A phenylalanine on a loop of the target, a DUF4265 domain-containing protein from Actinomycetes, was the most distinctive residue of the site, with several binder side chains gathered around its ring. The binder was a helical miniprotein of 87 residues. All structures and binding effects described here were computed, not measured.

Target sequence: MLNVTDIPAAEHPHSFPELTITRCCFSPAQSPFFTYGICYLDVVTIDSAHLVASVVQKSGHRTLRVALVADHQDRNQLHELLHGKVVEAALPHEWLQSTYLSVDLPPGTDPATLREALKAPAQAGALHWEIDS

Starting binder: DLYRKLKKFRAYLLSIKLIGRSKVAAIALASIIEKLYKEIRKQVSPEDREFLDRLYNAAMKVLKEAANGKPNKKDFAEFMEILAKLQ

Computed backbone of the complex, before any changes:
Amino acid sequence: MLNVTDIPAAEHPHSFPELTITRCCFSPAQSPFFTYGICYLDVVTIDSAHLVASVVQKSGHRTLRVALVADHQDRNQLHELLHGKVVEAALPHEWLQSTYLSVDLPPGTDPATLREALKAPAQAGALHWEIDS
Amino acid sequence: DLYRKLKKFRAYLLSIKLIGRSKVAAIALASIIEKLYKEIRKQVSPEDREFLDRLYNAAMKVLKEAANGKPNKKDFAEFMEILAKLQ
Repeated sequence: MLNVTDIPAAEHPHSFPELTITRCCFSPAQSPFFTYGICYLDVVTIDSAHLVASVVQKSGHRTLRVALVADHQDRNQLHELLHGKVVEAALPHEWLQSTYLSVDLPPGTDPATLREALKAPAQAGALHWEIDS
Repeated sequence: DLYRKLKKFRAYLLSIKLIGRSKVAAIALASIIEKLYKEIRKQVSPEDREFLDRLYNAAMKVLKEAANGKPNKKDFAEFMEILAKLQ
């Protein structure tokens, strides 16, 4: 089974006439940074090139993504603040290059503390964030 | 080393086709790709810089359009055509 984070880099030439149905299994530390519309444990079909072809059933997980804009001390302070909030909330997450955060939100999770911490920096243009379902 | 940087560069460029409507992923990719492009550009021959610049500019055009919520299919197709020549 392919990890979604490996799908773009791990093409296989297997040719079966039927699509494979599987669950999307991100590790808690490797939520998808760049694949829009697929969340942890979604039931998906995988085509013969081992790429996700469709989402059969939504798991109820969501993904919170945060891209930091600031390079210097503001970026480092925001990284430390957001990291602290995610760890306190015990949410599965991963950082890419310390500037791009992906957080898994299990079904029914309200990321209120994170959303509150993101408001002012987002209004100031220091970061951008979204929740993908 | 340059080989490892080129492999990462290609992987990030390929991710552009996966971001869909995500403005945040477009912004994050643009930043990552710009940083890596600048590092690679210093290490490649002048002949290779022309292709690298052409590829980078096409990618950034697509990413800026996605970040602004205004994707352009023609620009995306041009980017993918140029990307296919990277080896």

At the start, binder Y12, S15 and I19 in helix 1 and A25 and L29 in helix 2 surrounded that ring, target F34. The loop between the helices lay against target Y36, and helix 2 crossed the target's strands at R65, L96, Y100 and H128 to E130. Each mutant was built on the best binder so far, called the template, and compared with it.

## Mutant 1

Predicted binding deteriorated after L18H/I19T. Binder H18 kept the backbone hydrogen bond to target Y36 and added packing on target T35. Binder I19 had packed on target F34 and bonded to its backbone, whereas the smaller, polar threonine only grazed it, a plausible source of the loss.

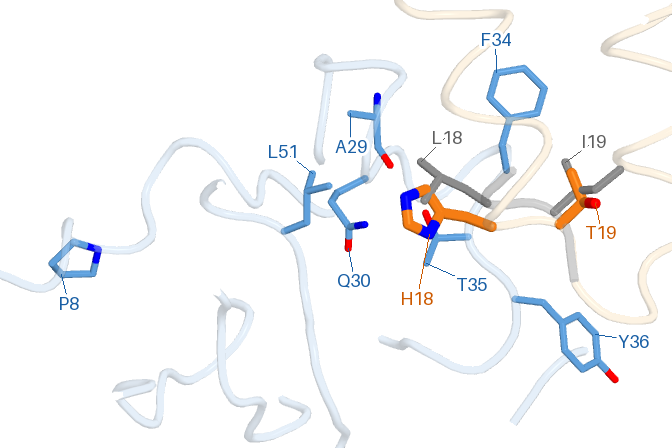
L18H/I19T near target F34, T35 and Y36, with old side chains gray, new ones orange and target residues blue. Dashes in these pictures mark polar contacts in a single prediction; the text counts only contacts that most of the models share.

## Mutant 2

The L18R/K23E/V24A/L29F variant was predicted to be a much weaker binder than the template. It could not be placed reliably on the target. Binder V24 had packed against target R65, H128, W129 and E130, and alanine may have left that patch underfilled, though any of the four mutations could have contributed.

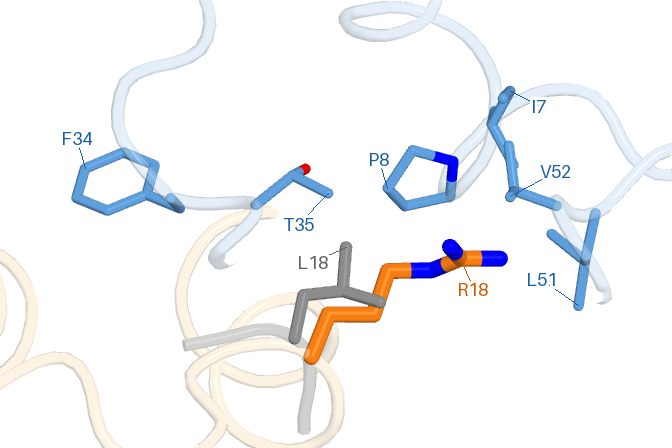
L18R, overlaid on the template's pose, near target F34 and T35.

## Mutant 3

Set against the template, L18K/I32W was inferior in modelled binding. Binder K18 lacked leucine's backbone bond to target Y36. The bulky binder W32 kept target L96 and reached F34 and Y100 but left Q97. Meanwhile, binder Y12 traded target F34 for a hydrogen bond to Q97, suggesting that the indole had displaced it.

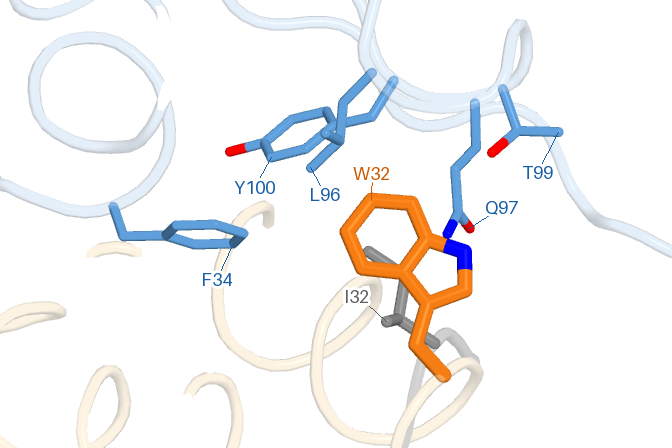
I32W among target F34, L96, Q97 and Y100.

## Mutant 4

Engineered into the template, G20M/R21D was predicted to loosen binding sharply. No dependable complex emerged. Binder G20 had brushed target Y36, and binder R21 had packed on it. Glycine allows backbone angles that other residues resist, so replacing it may have strained the turn, while aspartate lacks arginine's reach.

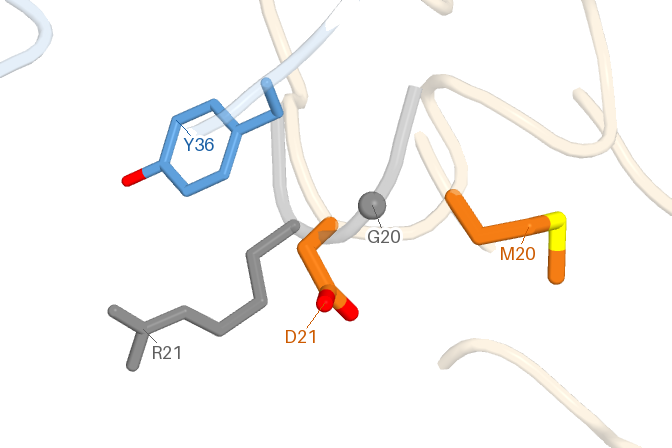
G20M/R21D, overlaid on the template's pose, beside target Y36.

## Mutant 5

Computed binding declined after V24M/A28M. Both methionines touched more of the target, with binder M24 adding A67 and Y100 and binder M28 adding F34 and A67. However, binder I19 lost its backbone bond to target F34, and binder A25 moved from that ring to target Y36. The added bulk may have disturbed the neighbouring fit.

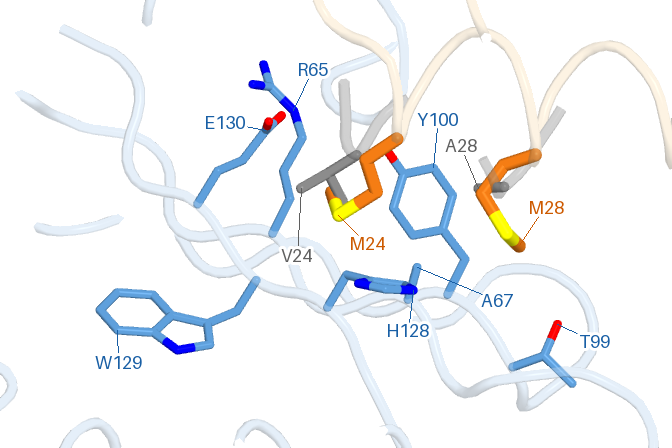
V24M/A28M against target R65, A67, Y100 and H128.

## Mutant 6

I19V/I27E gave a far weaker binder than the template in the prediction. Its position on the target was uncertain. Valine shortened a side chain that had packed on target F34, and glutamate put a charge where binder I27 had covered target H128. Either could have eroded the nonpolar packing.

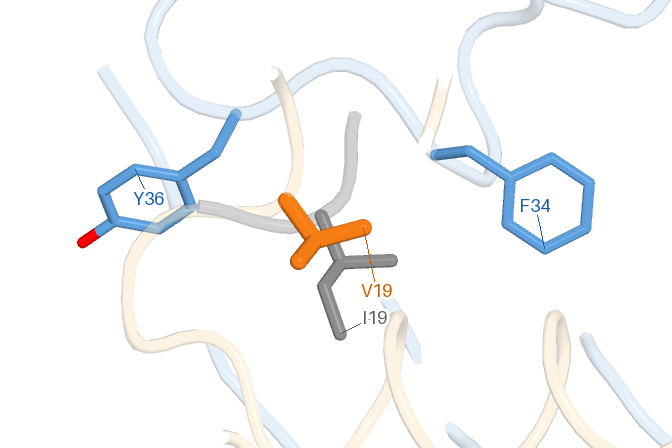
I19V beside target F34 and Y36.

## Mutant 7

Compared with the template, L18V/A28E bound less well in the model. Binder V18 kept the backbone bond to target Y36 and gained T35, while binder E28 still packed on target Y100. The contacts did not explain the decline, although partly burying a carboxylate could have been costly.

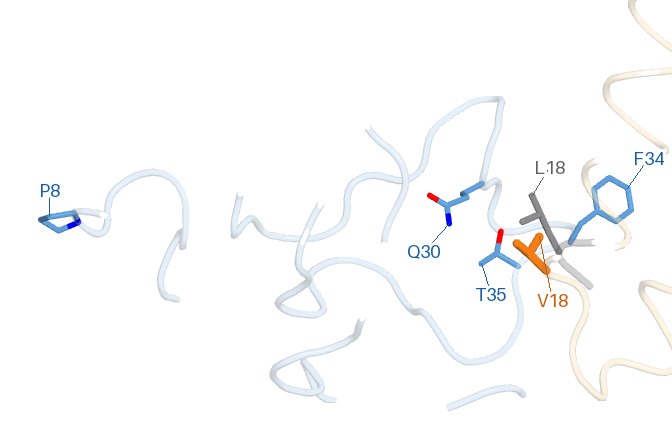
L18V near target Q30, F34 and T35.

## Mutant 8

Introducing A28R/L29F greatly loosened predicted binding. The model settled on no trustworthy arrangement. Binder A28 had rested on target Y100 and binder L29 on target F34, so enlarging both may have crowded these aromatic rings.

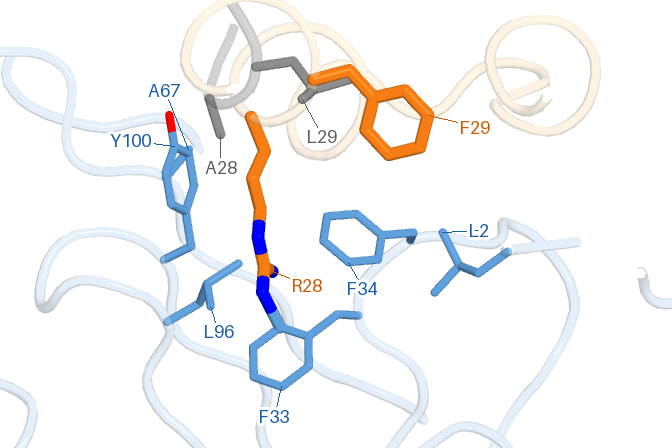
A28R/L29F near target F34, A67, L96 and Y100.

## Mutant 9

Modelled binding worsened after L18I/I19T/R21N/S22N. Binder N22 hydrogen-bonded to target Y36 as well as E130, but binder positions 18, 19 and 21 no longer held the target steadily. The binder shifted, its Y12 and S15 leaving target F34 while its I27 gained target A67 and V69. The new contacts apparently did not repay the lost grip on the target's loop.

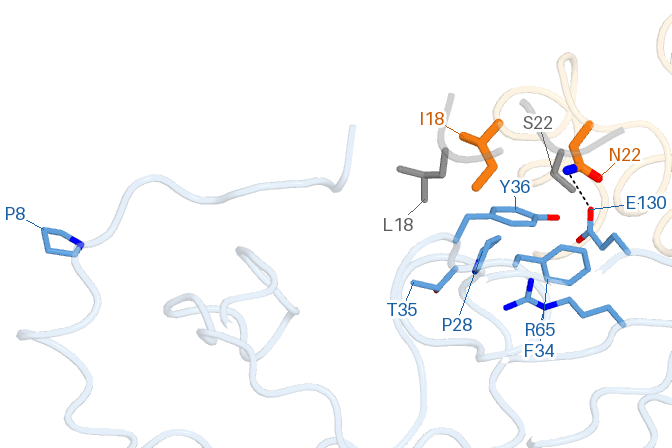
S22N and L18I with target F34, T35, Y36 and E130.

## Mutant 10

The L18H/S31Q variant was predicted to be a stronger binder than the template. Binder H18 again added packing on target T35. Binder S31 had made no steady contact, but the longer glutamine hydrogen-bonded to the backbone of target L68 and A70 and packed on V69 and A70. An amide suits exposed backbone because it can both donate and accept hydrogen bonds. Neither mutation was tested alone, and both were carried forward.

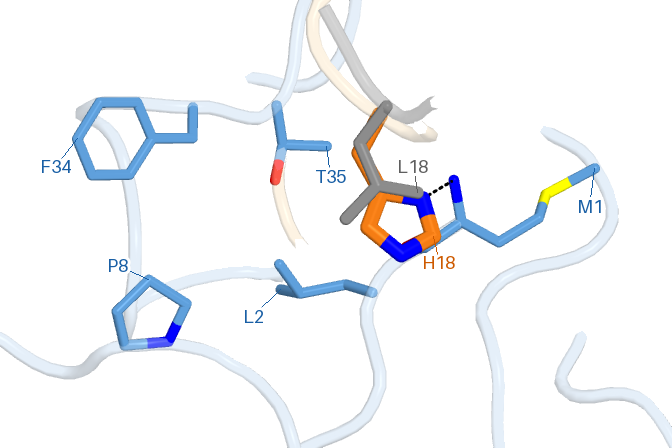
L18H near target P8, F34 and T35.

## Mutant 11

Against the new template, S15A/I32S was far inferior in computed binding. Binder A15 still touched target F34. Binder S32 hydrogen-bonded to target Q97 but gave up isoleucine's packing on L96 and Q97. The binder moved, and its I19 lost the backbone bond to target F34. A small polar group was probably a poor substitute against a leucine.

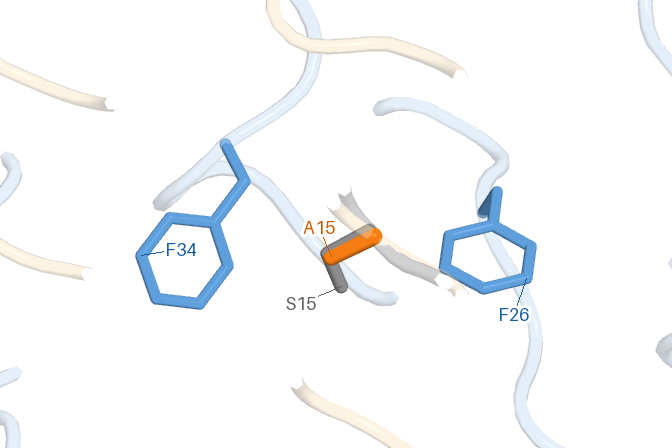
S15A beside target F26 and F34, with the old binder overlaid on the new pose.

## Mutant 12

Built into the template, A25M/F79Q tightened predicted binding. Binder A25 had touched only target F34, while the flexible methionine also reached T35, Y36 and R65, seemingly filling space between the target's loop and strand. Binder L14 gained target A29 and binder I32 gained target F34, although binder I19 lost its backbone bond and binder R21 left target Y36. Position 79, in helix 4, had no steady target contact before or after, but an indirect effect remained possible. The pair entered the template.

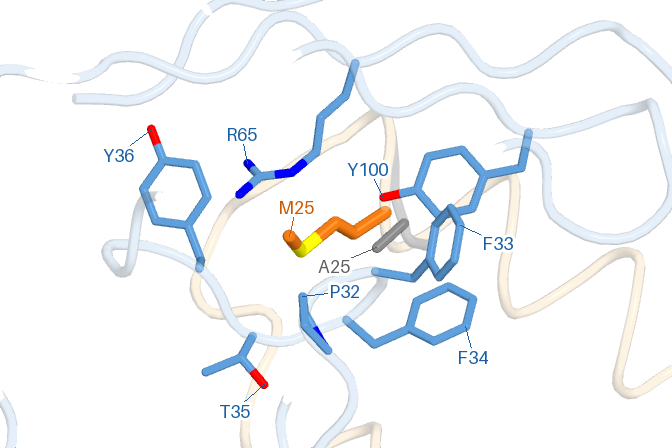
A25M among target F34, T35, Y36 and R65.

## Mutant 13

Predicted binding improved after I33V/L55I/A58S/K85Q. None of these positions, spread over helices 2 to 4, steadily touched the target before or after, and binder V24 lost a contact with target V66. The interface offered no explanation, though the binder's own packing may have changed. All four mutations were kept.

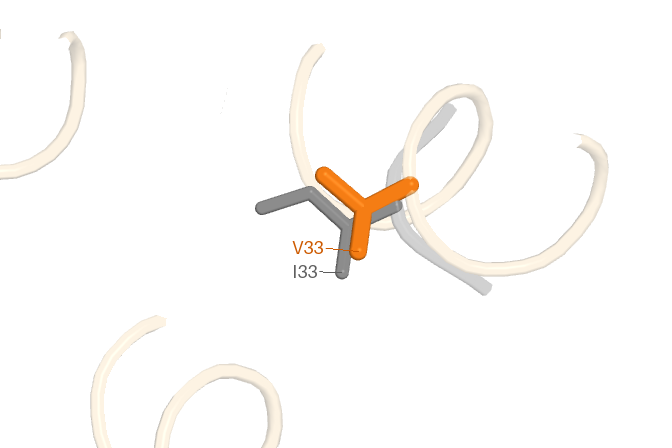
I33V, with no target residue close enough to be drawn.

## Mutant 14

Y12F/H18N/S22L/I27T was computed to be a much weaker binder than the template. No credible binding position was found. In the template, binder H18 now also hydrogen-bonded to target Q30, and binder S22 bonded to target E130, which a leucine side chain cannot do. Binder Y12, on target F34, and I27, on target H128, changed too, so the cause remained unresolved.

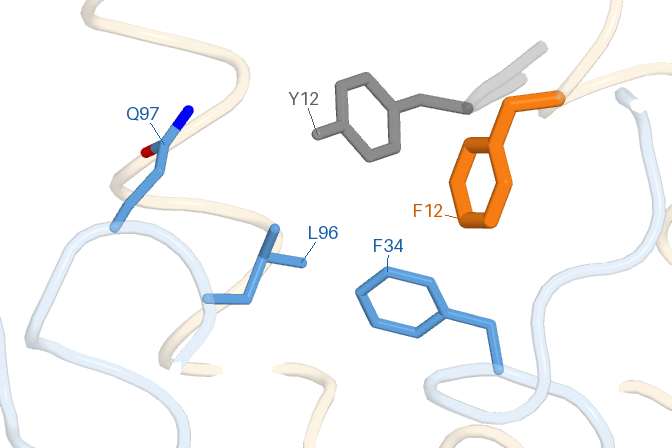
Y12F, overlaid on the template's pose, near target F34, L96 and Q97.

## Mutant 15

Set beside the template, I27Y/A28L was greatly inferior in predicted binding. The modelled complex was unreliable. Both mutations added bulk where helix 2 met target H128 and Y100. Every replacement of binder A28 had been larger and had come in a losing mutant, hinting at limited room.

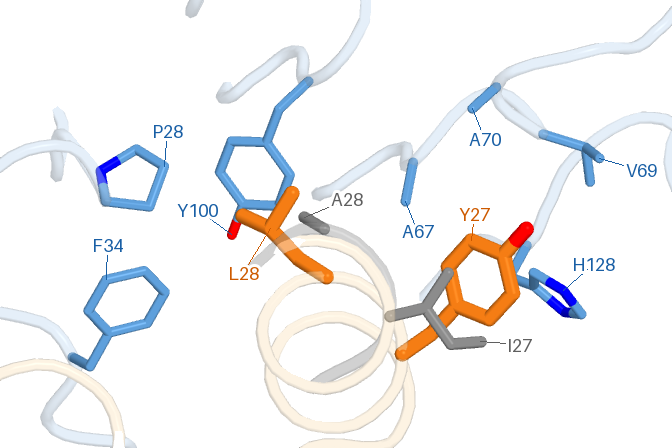
I27Y/A28L near target A67, V69, Y100 and H128.

## Mutant 16

Placed in the template, K23Y/Q31I loosened modelled binding. Binder position 23 only skimmed target E130 as either residue. Binder I31, lacking an amide, lost the hydrogen bonds to the backbone of target L68 and A70 and made only faint contact with L68 and V69. This supported a role for the glutamine without isolating it.

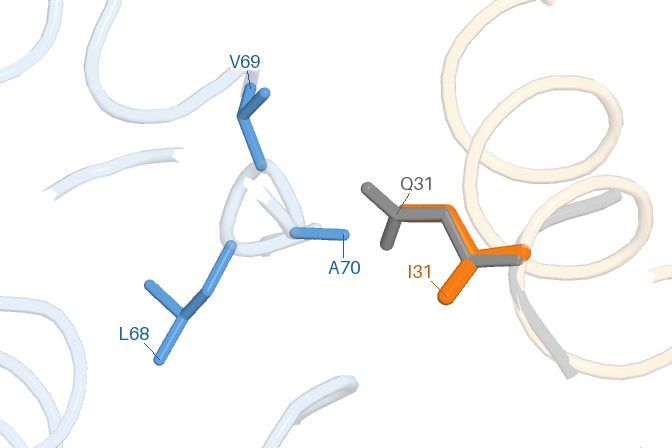
Q31I beside target L68, V69 and A70.

## Mutant 17

Computed binding deteriorated steeply after H18T/S22V/V24Y/M25R. The binder had no well-defined placement. Valine removed the hydroxyl that had bonded to target E130, tyrosine may have overfilled the patch held by binder V24, and arginine brought a positive charge to where binder M25 had packed on target R65. The shorter binder T18 may also have missed target Q30.

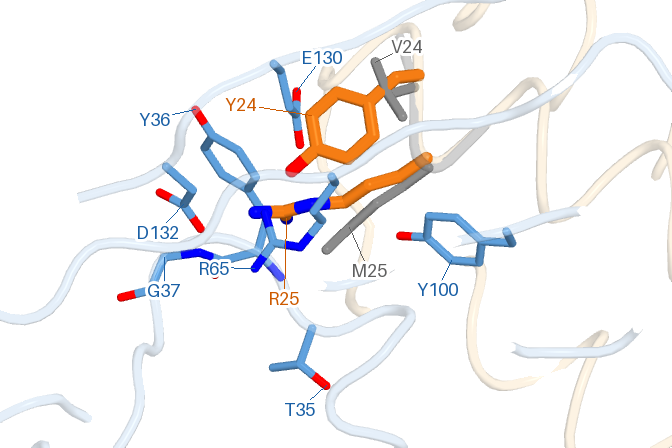
V24Y/M25R, overlaid on the template's pose, near target Y36, R65, Y100 and E130.

## What the predictions favored

The best design was mutant 13, carrying L18H/A25M/S31Q/I33V/L55I/A58S/F79Q/K85Q. It had a confidently modelled interface and was predicted to bind far better than the start.

Final binder: DLYRKLKKFRAYLLSIKHIGRSKVMAIALAQIVEKLYKEIRKQVSPEDREFLDRIYNSAMKVLKEAANGKPNKKDFAEQMEILAQLQ

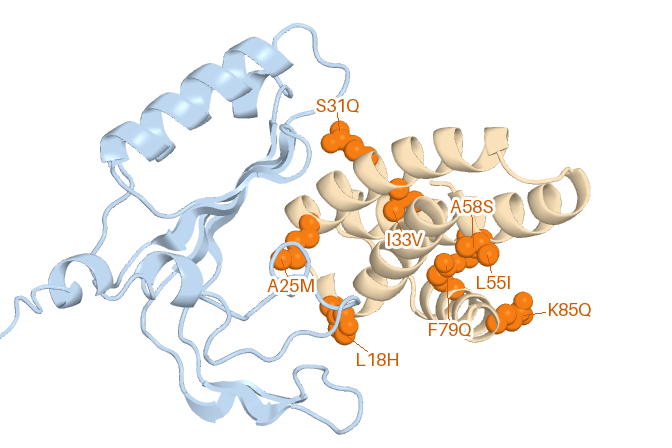
The final complex, with the target pale blue, the binder pale orange and side chains that differ from the start as orange spheres.

Because mutations always came in groups, the preferences at single positions were inferences. The predictions favored a largely nonpolar cradle for target F34, formed by binder Y12, S15, I19, M25, L29 and I32, with M25 extending to target Y36 and R65. Along the target's strands they favored compact hydrophobic residues: binder V24 against target R65, A67 and H128 to E130, binder I27 on target H128, binder A28 on target Y100, and binder I32 on target L96. Around that core they favored well-placed polar groups, with binder H18 bonding to target Q30 and the Y36 backbone, binder S22 to target E130, and binder Q31 to the backbone of target L68 and A70.

The changes to avoid, on these predictions, were shrinking binder I19, enlarging A28 or L29, resizing V24, I27 or I32, altering the G20 to S22 turn, and removing the amide at position 31.